# Side-chain substitutions in a nanobody against 2'-5' RNA ligase

The target was a 2'-5' RNA ligase from the Terrabacteria group: MHGIVSLLPQPYYKEVESIWNKLEKEIGLTGVRVTPYPHFSWQIAESYDMDKLINVFEDIAVCTKPFEVKTTGIGLFTGKSPVVFIPVVKDVQLLKFHYSIWERLKQVGEDISDYYSPQSWVPHISLAYEDVTKENIGKVLKKLSFMDFSWSFEVDNISFIYEPNGQIGEVKYRIDFKR

The starting binder was a nanobody, numbered sequentially along its chain: QVQLQESGGGLVQAGGSLRLSCAASGSGFSFLYMGWYRQAPGKEREFVAGILRGGTTLYADSVKGRFTISRDNAKNTVYLQMNSLKPEDTAVYYCAVANYVNLSGGRIDPDDNNYWGQGTQVTVSS

The predicted pose of the binder on its target:
Amino acid sequence: MHGIVSLLPQPYYKEVESIWNKLEKEIGLTGVRVTPYPHFSWQIAESYDMDKLINVFEDIAVCTKPFEVKTTGIGLFTGKSPVVFIPVVKDVQLLKFHYSIWERLKQVGEDISDYYSPQSWVPHISLAYEDVTKENIGKVLKKLSFMDFSWSFEVDNISFIYEPNGQIGEVKYRIDFKR
Amino acid sequence: QVQLQESGGGLVQAGGSLRLSCAASGSGFSFLYMGWYRQAPGKEREFVAGILRGGTTLYADSVKGRFTISRDNAKNTVYLQMNSLKPEDTAVYYCAVANYVNLSGGRIDPDDNNYWGQGTQVTVSS
Repeated sequence: MHGIVSLLPQPYYKEVESIWNKLEKEIGLTGVRVTPYPHFSWQIAESYDMDKLINVFEDIAVCTKPFEVKTTGIGLFTGKSPVVFIPVVKDVQLLKFHYSIWERLKQVGEDISDYYSPQSWVPHISLAYEDVTKENIGKVLKKLSFMDFSWSFEVDNISFIYEPNGQIGEVKYRIDFKR
Repeated sequence: QVQLQESGGGLVQAGGSLRLSCAASGSGFSFLYMGWYRQAPGKEREFVAGILRGGTTLYADSVKGRFTISRDNAKNTVYLQMNSLKPEDTAVYYCAVANYVNLSGGRIDPDDNNYWGQGTQVTVSS
């Protein structure tokens, strides 16, 4: 599944990488490294028409100024393969931007994930993914629960992560928003 | 492995024209940005023109109205049509490509490019 994302700015890009390194070294978690770029996602799809996608990206980047978002705490998606993450606070500006780009991007993609639709979307930055188990989740939460995840940063880019099934994702395109 | 091959340089009289080409090979994916830069002896490499895959173009002030950038996405090739050439256009011209762009400066910084060509000499005689 490929992703339309925003990459985190410094210093939080390095903060997330540091947390990934700590979880790997101390607990052996590596599942999140399938997409080794700290980010949160606007849309996930099986494929995109790349020529049309780039036209949409160029238009978005020209018409959007960088804007602030906030994070708070940690969260858990439950199920057979839990996900531990940093939630991005879904304020009015973030929601409006997501609505404004969703239909345009959906029209150039195939098999769009509904979990990222504006109505279902829980914006998040993944810390642990795929390899969280009953045996290790307690250690993960013990390491993370007393850290500060109240961050404020600019969203300043739209990027495409090319991630064919069974492969490590690659940032294929990044366009910074025009200031 | 990505490789860039420039062609079309040479010697021309002032007022003349040249068309530069640069083909990118070794990538299954078209580059977001393709651009031209130039370096005269004793000078720093400078931005000349750039084009995004979607058709957005950028030009240095010194070449606006005289140079036209274009690209063929299917061939992964960028072109620079250089008209009304002047002796001060004499330089080695370099092709460059990138998948990261920031449009705020009206140009793409040389340091933002992923890959560079070897260069082609353009000499404009008076």

All structures and binding effects described here were predicted by a model, and none was measured.

## L32->P

The model suggested that L32->P, in the binder's CDR1, severely hindered recognition of the target. Leucine had rested against target Y173 and I175, whereas the proline mutant could not be placed reliably. Proline offers less nonpolar reach and constrains the backbone, and either effect could have been responsible. The starting design remained the incumbent.

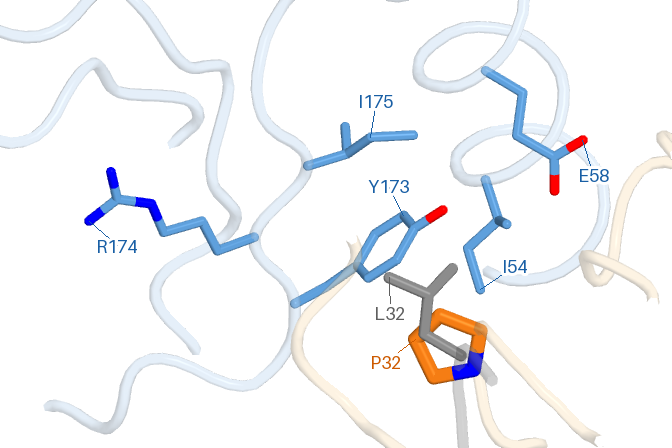
L32->P is shown with the old side chain in gray, the new one in orange, and target I54, E58, Y173, R174 and I175 in blue. Here and below, any dashes link polar atoms that lie close in one sampled model; the discussion ignores those that don't recur across predictions.

## L52->T

L52->T, in CDR2, was evaluated for its effect on binding, and the prediction was strongly unfavorable. Leucine had packed against target E58, and with threonine no dependable complex emerged. Glutamate has a nonpolar stem beneath its charge, which the shorter, more polar threonine probably covered poorly.

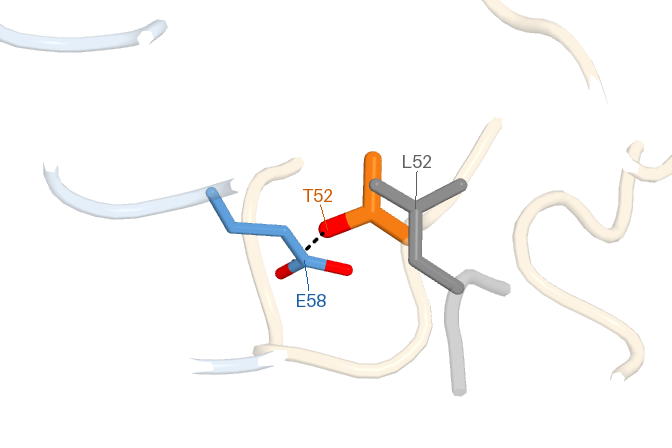
L52->T is shown beside target E58.

## G54->S

Given G54->S in CDR2, the model expected improved binding. Glycine had hydrogen-bonded to target E58 through its backbone, while serine did so through its side chain. A small hydroxyl donor suits a carboxylate, which may explain the gain. This mutant became the incumbent.

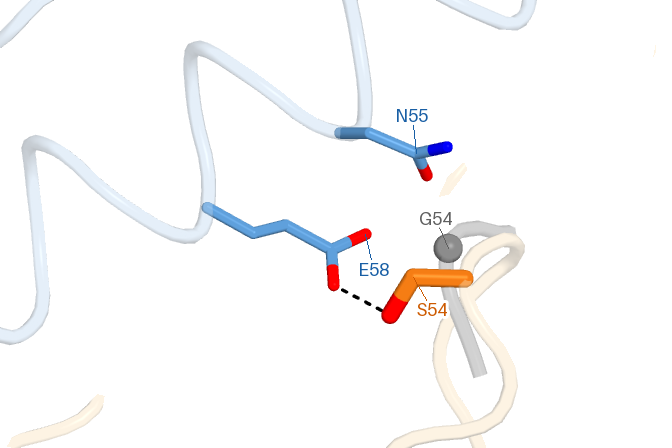
G54->S is shown with target N55 and E58.

## L52->N

L52->N was predicted to render the binder far less potent than the incumbent. Leucine's packing against target E58 gave way to an uncertain binding arrangement. Asparagine is closer to leucine in shape than threonine is, so the two results together pointed to a need for nonpolar surface at this CDR2 position.

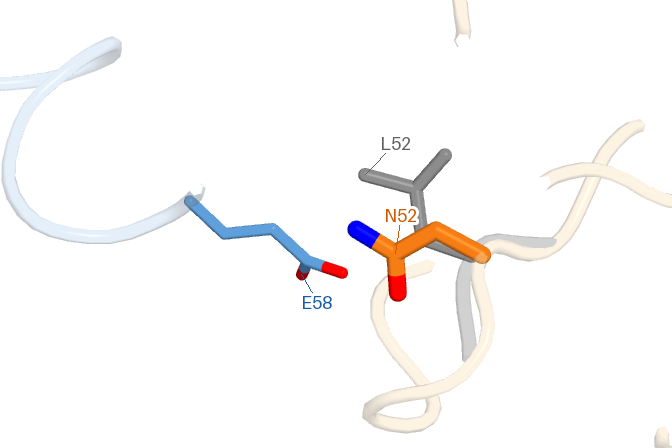
L52->N is superimposed on the earlier design's pose beside target E58.

## N102->S

When N102->S was made in CDR3, predicted binding stayed about level. Asparagine had lain against target D176, which serine only grazed. Elsewhere, binder F29 gained packing against target Y173, and binder Y100 gained a hydrogen bond to target R174, perhaps offsetting the loss. The substitution was not carried forward.

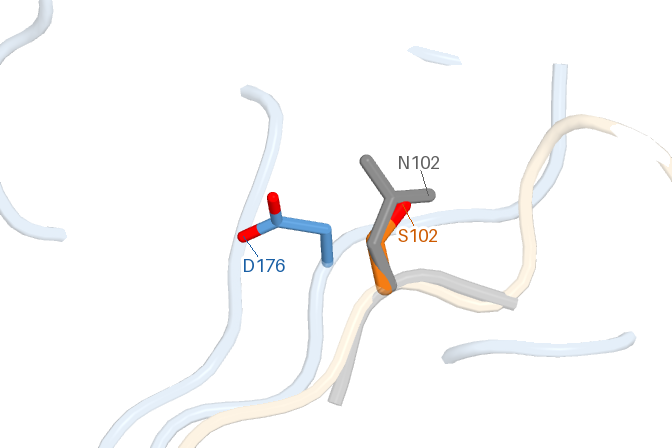
N102->S is shown beside target D176.

## Y100->E

Compared with the incumbent, the binder carrying Y100->E in CDR3 showed a large loss of predicted affinity. Tyrosine had spanned target R174 and D176 and hydrogen-bonded to the latter. Glutamate kept only the packing against R174, formed no salt bridge, and was probably repelled by D176. New contacts from binder F29 to target M50 and Y173 did not compensate.

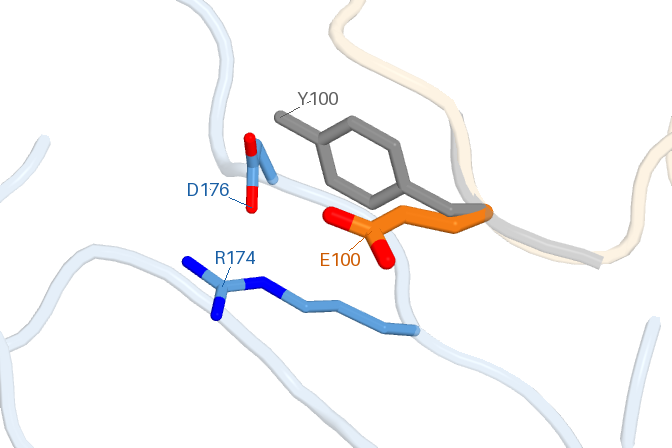
Y100->E is shown with target R174 and D176.

## L32->P in the S54 background

The model suggested that L32->P, now made alongside binder S54, greatly impaired recognition. In the incumbent, leucine had touched target I54, Y173 and I175, but proline reached only Y173. Binder N99 also lost its packing against Y173, although binder F29 and R53 gained packing against target M50 and D51, respectively. Leucine's value appeared to lie in reaching across the hydrophobic surface between the target's helix and strand.

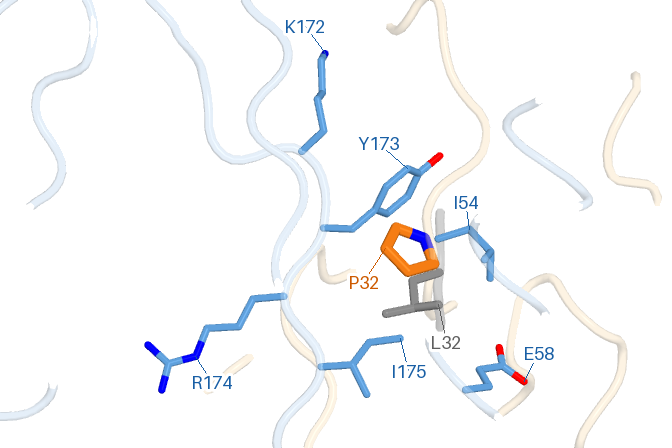
L32->P is shown with target I54, E58, K172, Y173, R174 and I175.

## Y100->P

For Y100->P, the computed verdict on binding was strongly unfavorable. Tyrosine's contacts with target R174 and D176 had no reliable counterpart, since the model could not settle on a complex. Proline removed the aromatic ring and hydroxyl, and may also have distorted the CDR3 segment in which binder N99 and V101 paired with the target's backbone.

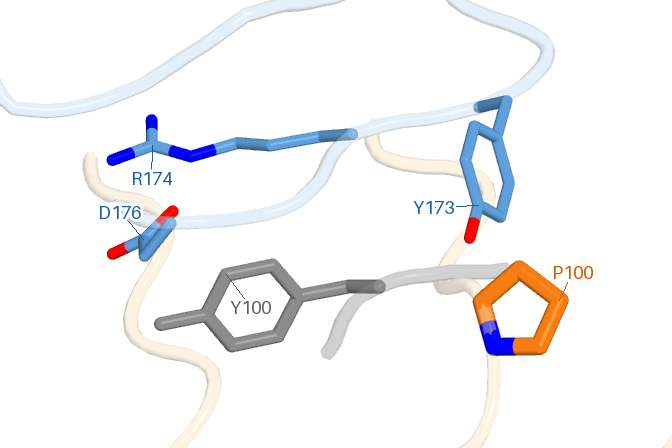
Y100->P is shown with target Y173, R174 and D176.

## S104->A

With S104->A in CDR3, binding was expected to diminish. The serine hydroxyl had hydrogen-bonded to the backbone of target R179, while alanine made no persistent contact. Binder F29 also lost the packing against target Y162 seen in the incumbent. Because alanine differs only in lacking the hydroxyl, that bond probably helped secure the loop.

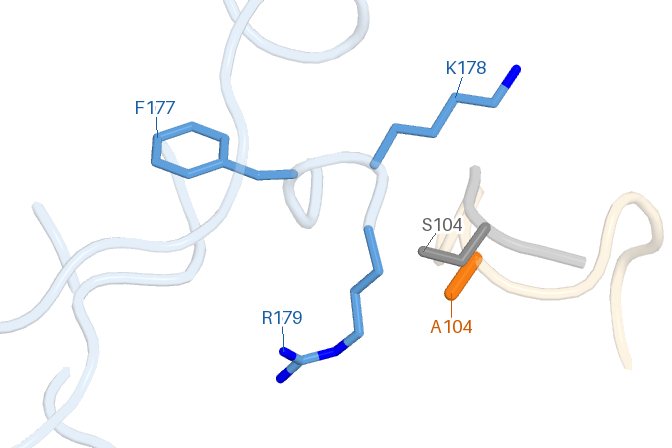
S104->A is shown with target F177, K178 and R179.

## S30->I

S30->I, in CDR1, was predicted to make the binder more potent than the incumbent. Both residues hydrogen-bonded to target Y173 through their own backbone, and isoleucine added no new contact, so the contacts did not explain the gain. The new incumbent carried S30->I/G54->S.

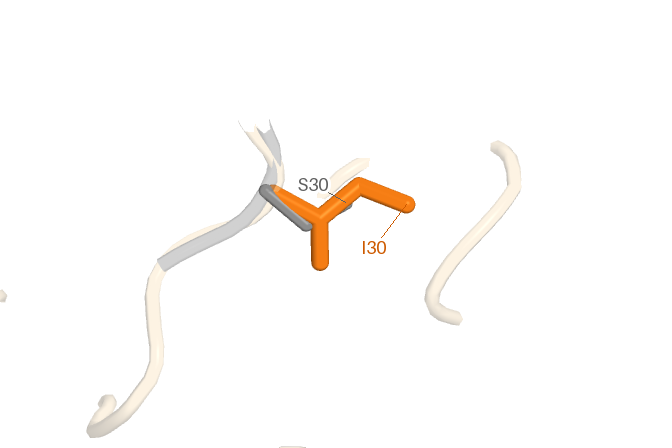
S30->I is shown with no target residue close enough to be drawn.

## N102->Y

When N102->Y was introduced, modelled binding fell sharply. In this incumbent, asparagine had both packed against and hydrogen-bonded to target D176, whereas the mutant's position on the target was uncertain. Since serine had been tolerated here, the bulk of the ring was a likelier cause than the loss of the amide.

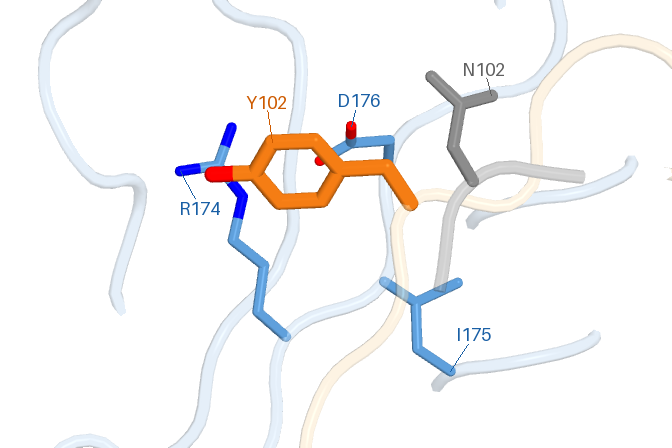
N102->Y is superimposed on the earlier design's pose with target R174, I175 and D176.

## S54->D

Relative to the incumbent, the S54->D mutant showed a steep drop in computed affinity. Serine had donated a hydrogen bond to target E58, and aspartate yielded no trustworthy complex. Ionized aspartate cannot donate that bond from its side chain, and it probably set one negative charge against another.

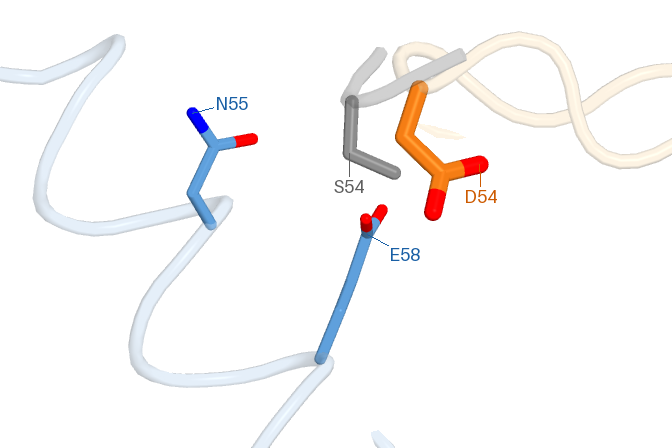
S54->D is shown with target N55 and E58.

## V101->D

The model indicated that V101->D, in CDR3, badly hindered recognition. Valine had paired its backbone with that of target R174 and D176, but no secure placement was found for the mutant. Aspartate has the same backbone groups, yet it favors strand geometry less, and its charge was probably ill suited to the neighboring target I175 and D176.

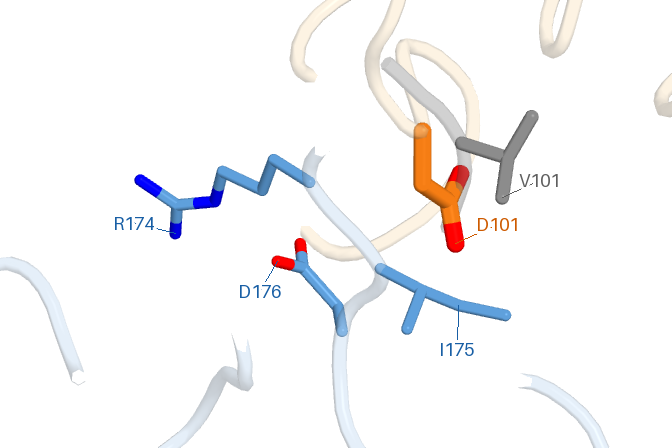
V101->D is shown with target R174, I175 and D176.

## S54->Y

S54->Y was assessed for its effect on binding, and the prediction was roughly neutral. Tyrosine exchanged serine's side-chain hydrogen bond to target E58 for a backbone one and leaned against target N55. The backbones of binder G55 and T56 also bonded to E58, and binder I30 reached target I54.

Against these gains, binder L32 lost contact with target I54 and Y173, as did binder F29 with target Y162. The changes apparently balanced, and serine was retained.

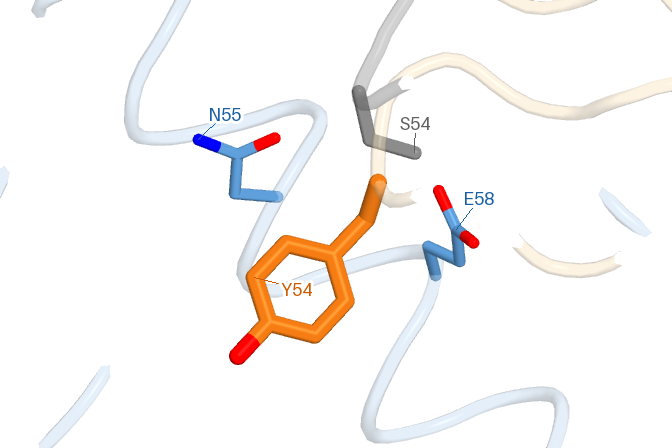
S54->Y is shown with target N55 and E58.

## L103->K

L103->K, in CDR3, was predicted to leave the binder much less potent than the incumbent. Leucine had only brushed target V62, I175 and K178, yet the mutant could not be positioned with confidence. Such light contacts did not account for the size of the loss. Lysine may have brought a charge too near nonpolar surface and the like charge of target K178.

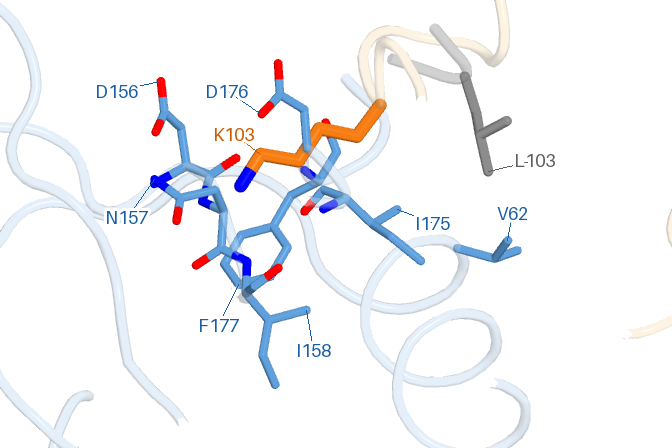
L103->K is superimposed on the earlier design's pose with target V62, D156, N157, I158, I175, D176 and F177.

## R53->Y

When R53->Y was made in CDR2, predicted binding went up. Arginine had formed a salt bridge with target D51, packed against target M50 and I54, and hydrogen-bonded to target Y173. Tyrosine instead hydrogen-bonded to D51, lay against D51 and I54, and bonded to target E58 through its backbone.

Nearby, the backbone of binder G28 bonded to target K172, and binder N99 bonded to the backbone of that same residue. Binder I30 traded its backbone bond to target Y173 for packing, while binder F29 lost contact with target Y162 and K172. A ring tipped with a hydroxyl plausibly suited this partly acidic, partly nonpolar patch, though the surrounding shifts may have contributed. This mutant became the incumbent.

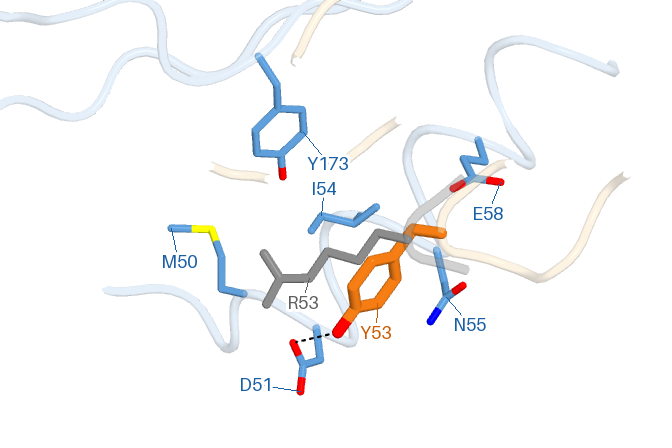
R53->Y is shown with target M50, D51, I54, N55, E58 and Y173.

## S30->I/R53->Y/G54->S

The best design overall carried S30->I/R53->Y/G54->S. It was predicted to bind far better than the starting nanobody, and its interface was modelled with confidence.

Its sequence was: QVQLQESGGGLVQAGGSLRLSCAASGSGFIFLYMGWYRQAPGKEREFVAGILYSGTTLYADSVKGRFTISRDNAKNTVYLQMNSLKPEDTAVYYCAVANYVNLSGGRIDPDDNNYWGQGTQVTVSS

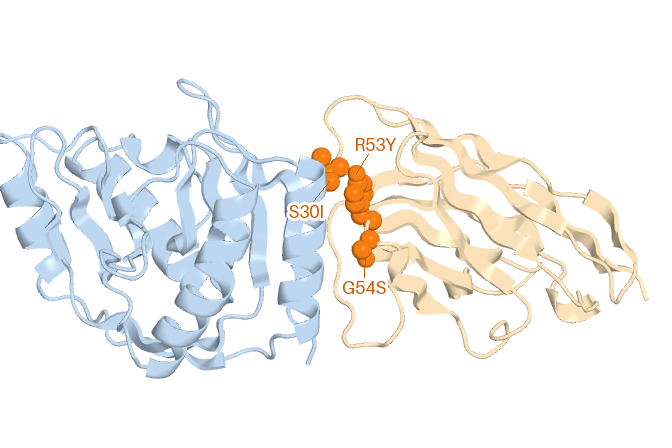
The whole final complex is shown with the target in pale blue, the binder in pale orange, and side chains that differ from the start as orange spheres.

## What the predictions favored

Along the target's K172 to D176 strand, the predictions favored a CDR3 that paired backbone to backbone through binder N99 and V101. The preferred binder side chains were a nonpolar strand former at 101, tyrosine at 100, a small polar residue at 102, leucine over lysine at 103, and a hydroxyl at 104 to reach target R179. In CDR1, leucine at 32 covered target I175, and isoleucine outperformed serine at 30 for reasons that remained unclear.

Against the target helix bearing D51, I54 and E58, the predictions favored an uncharged set of CDR2 contacts: nonpolar leucine at 52, tyrosine at 53, and serine at 54, where tyrosine did about as well. The binder substitutions to avoid were proline at 32 or 100, short polar residues at 52, acidic residues at 54, 100 or 101, a bulky ring at 102, lysine at 103, and removal of the hydroxyl at 104.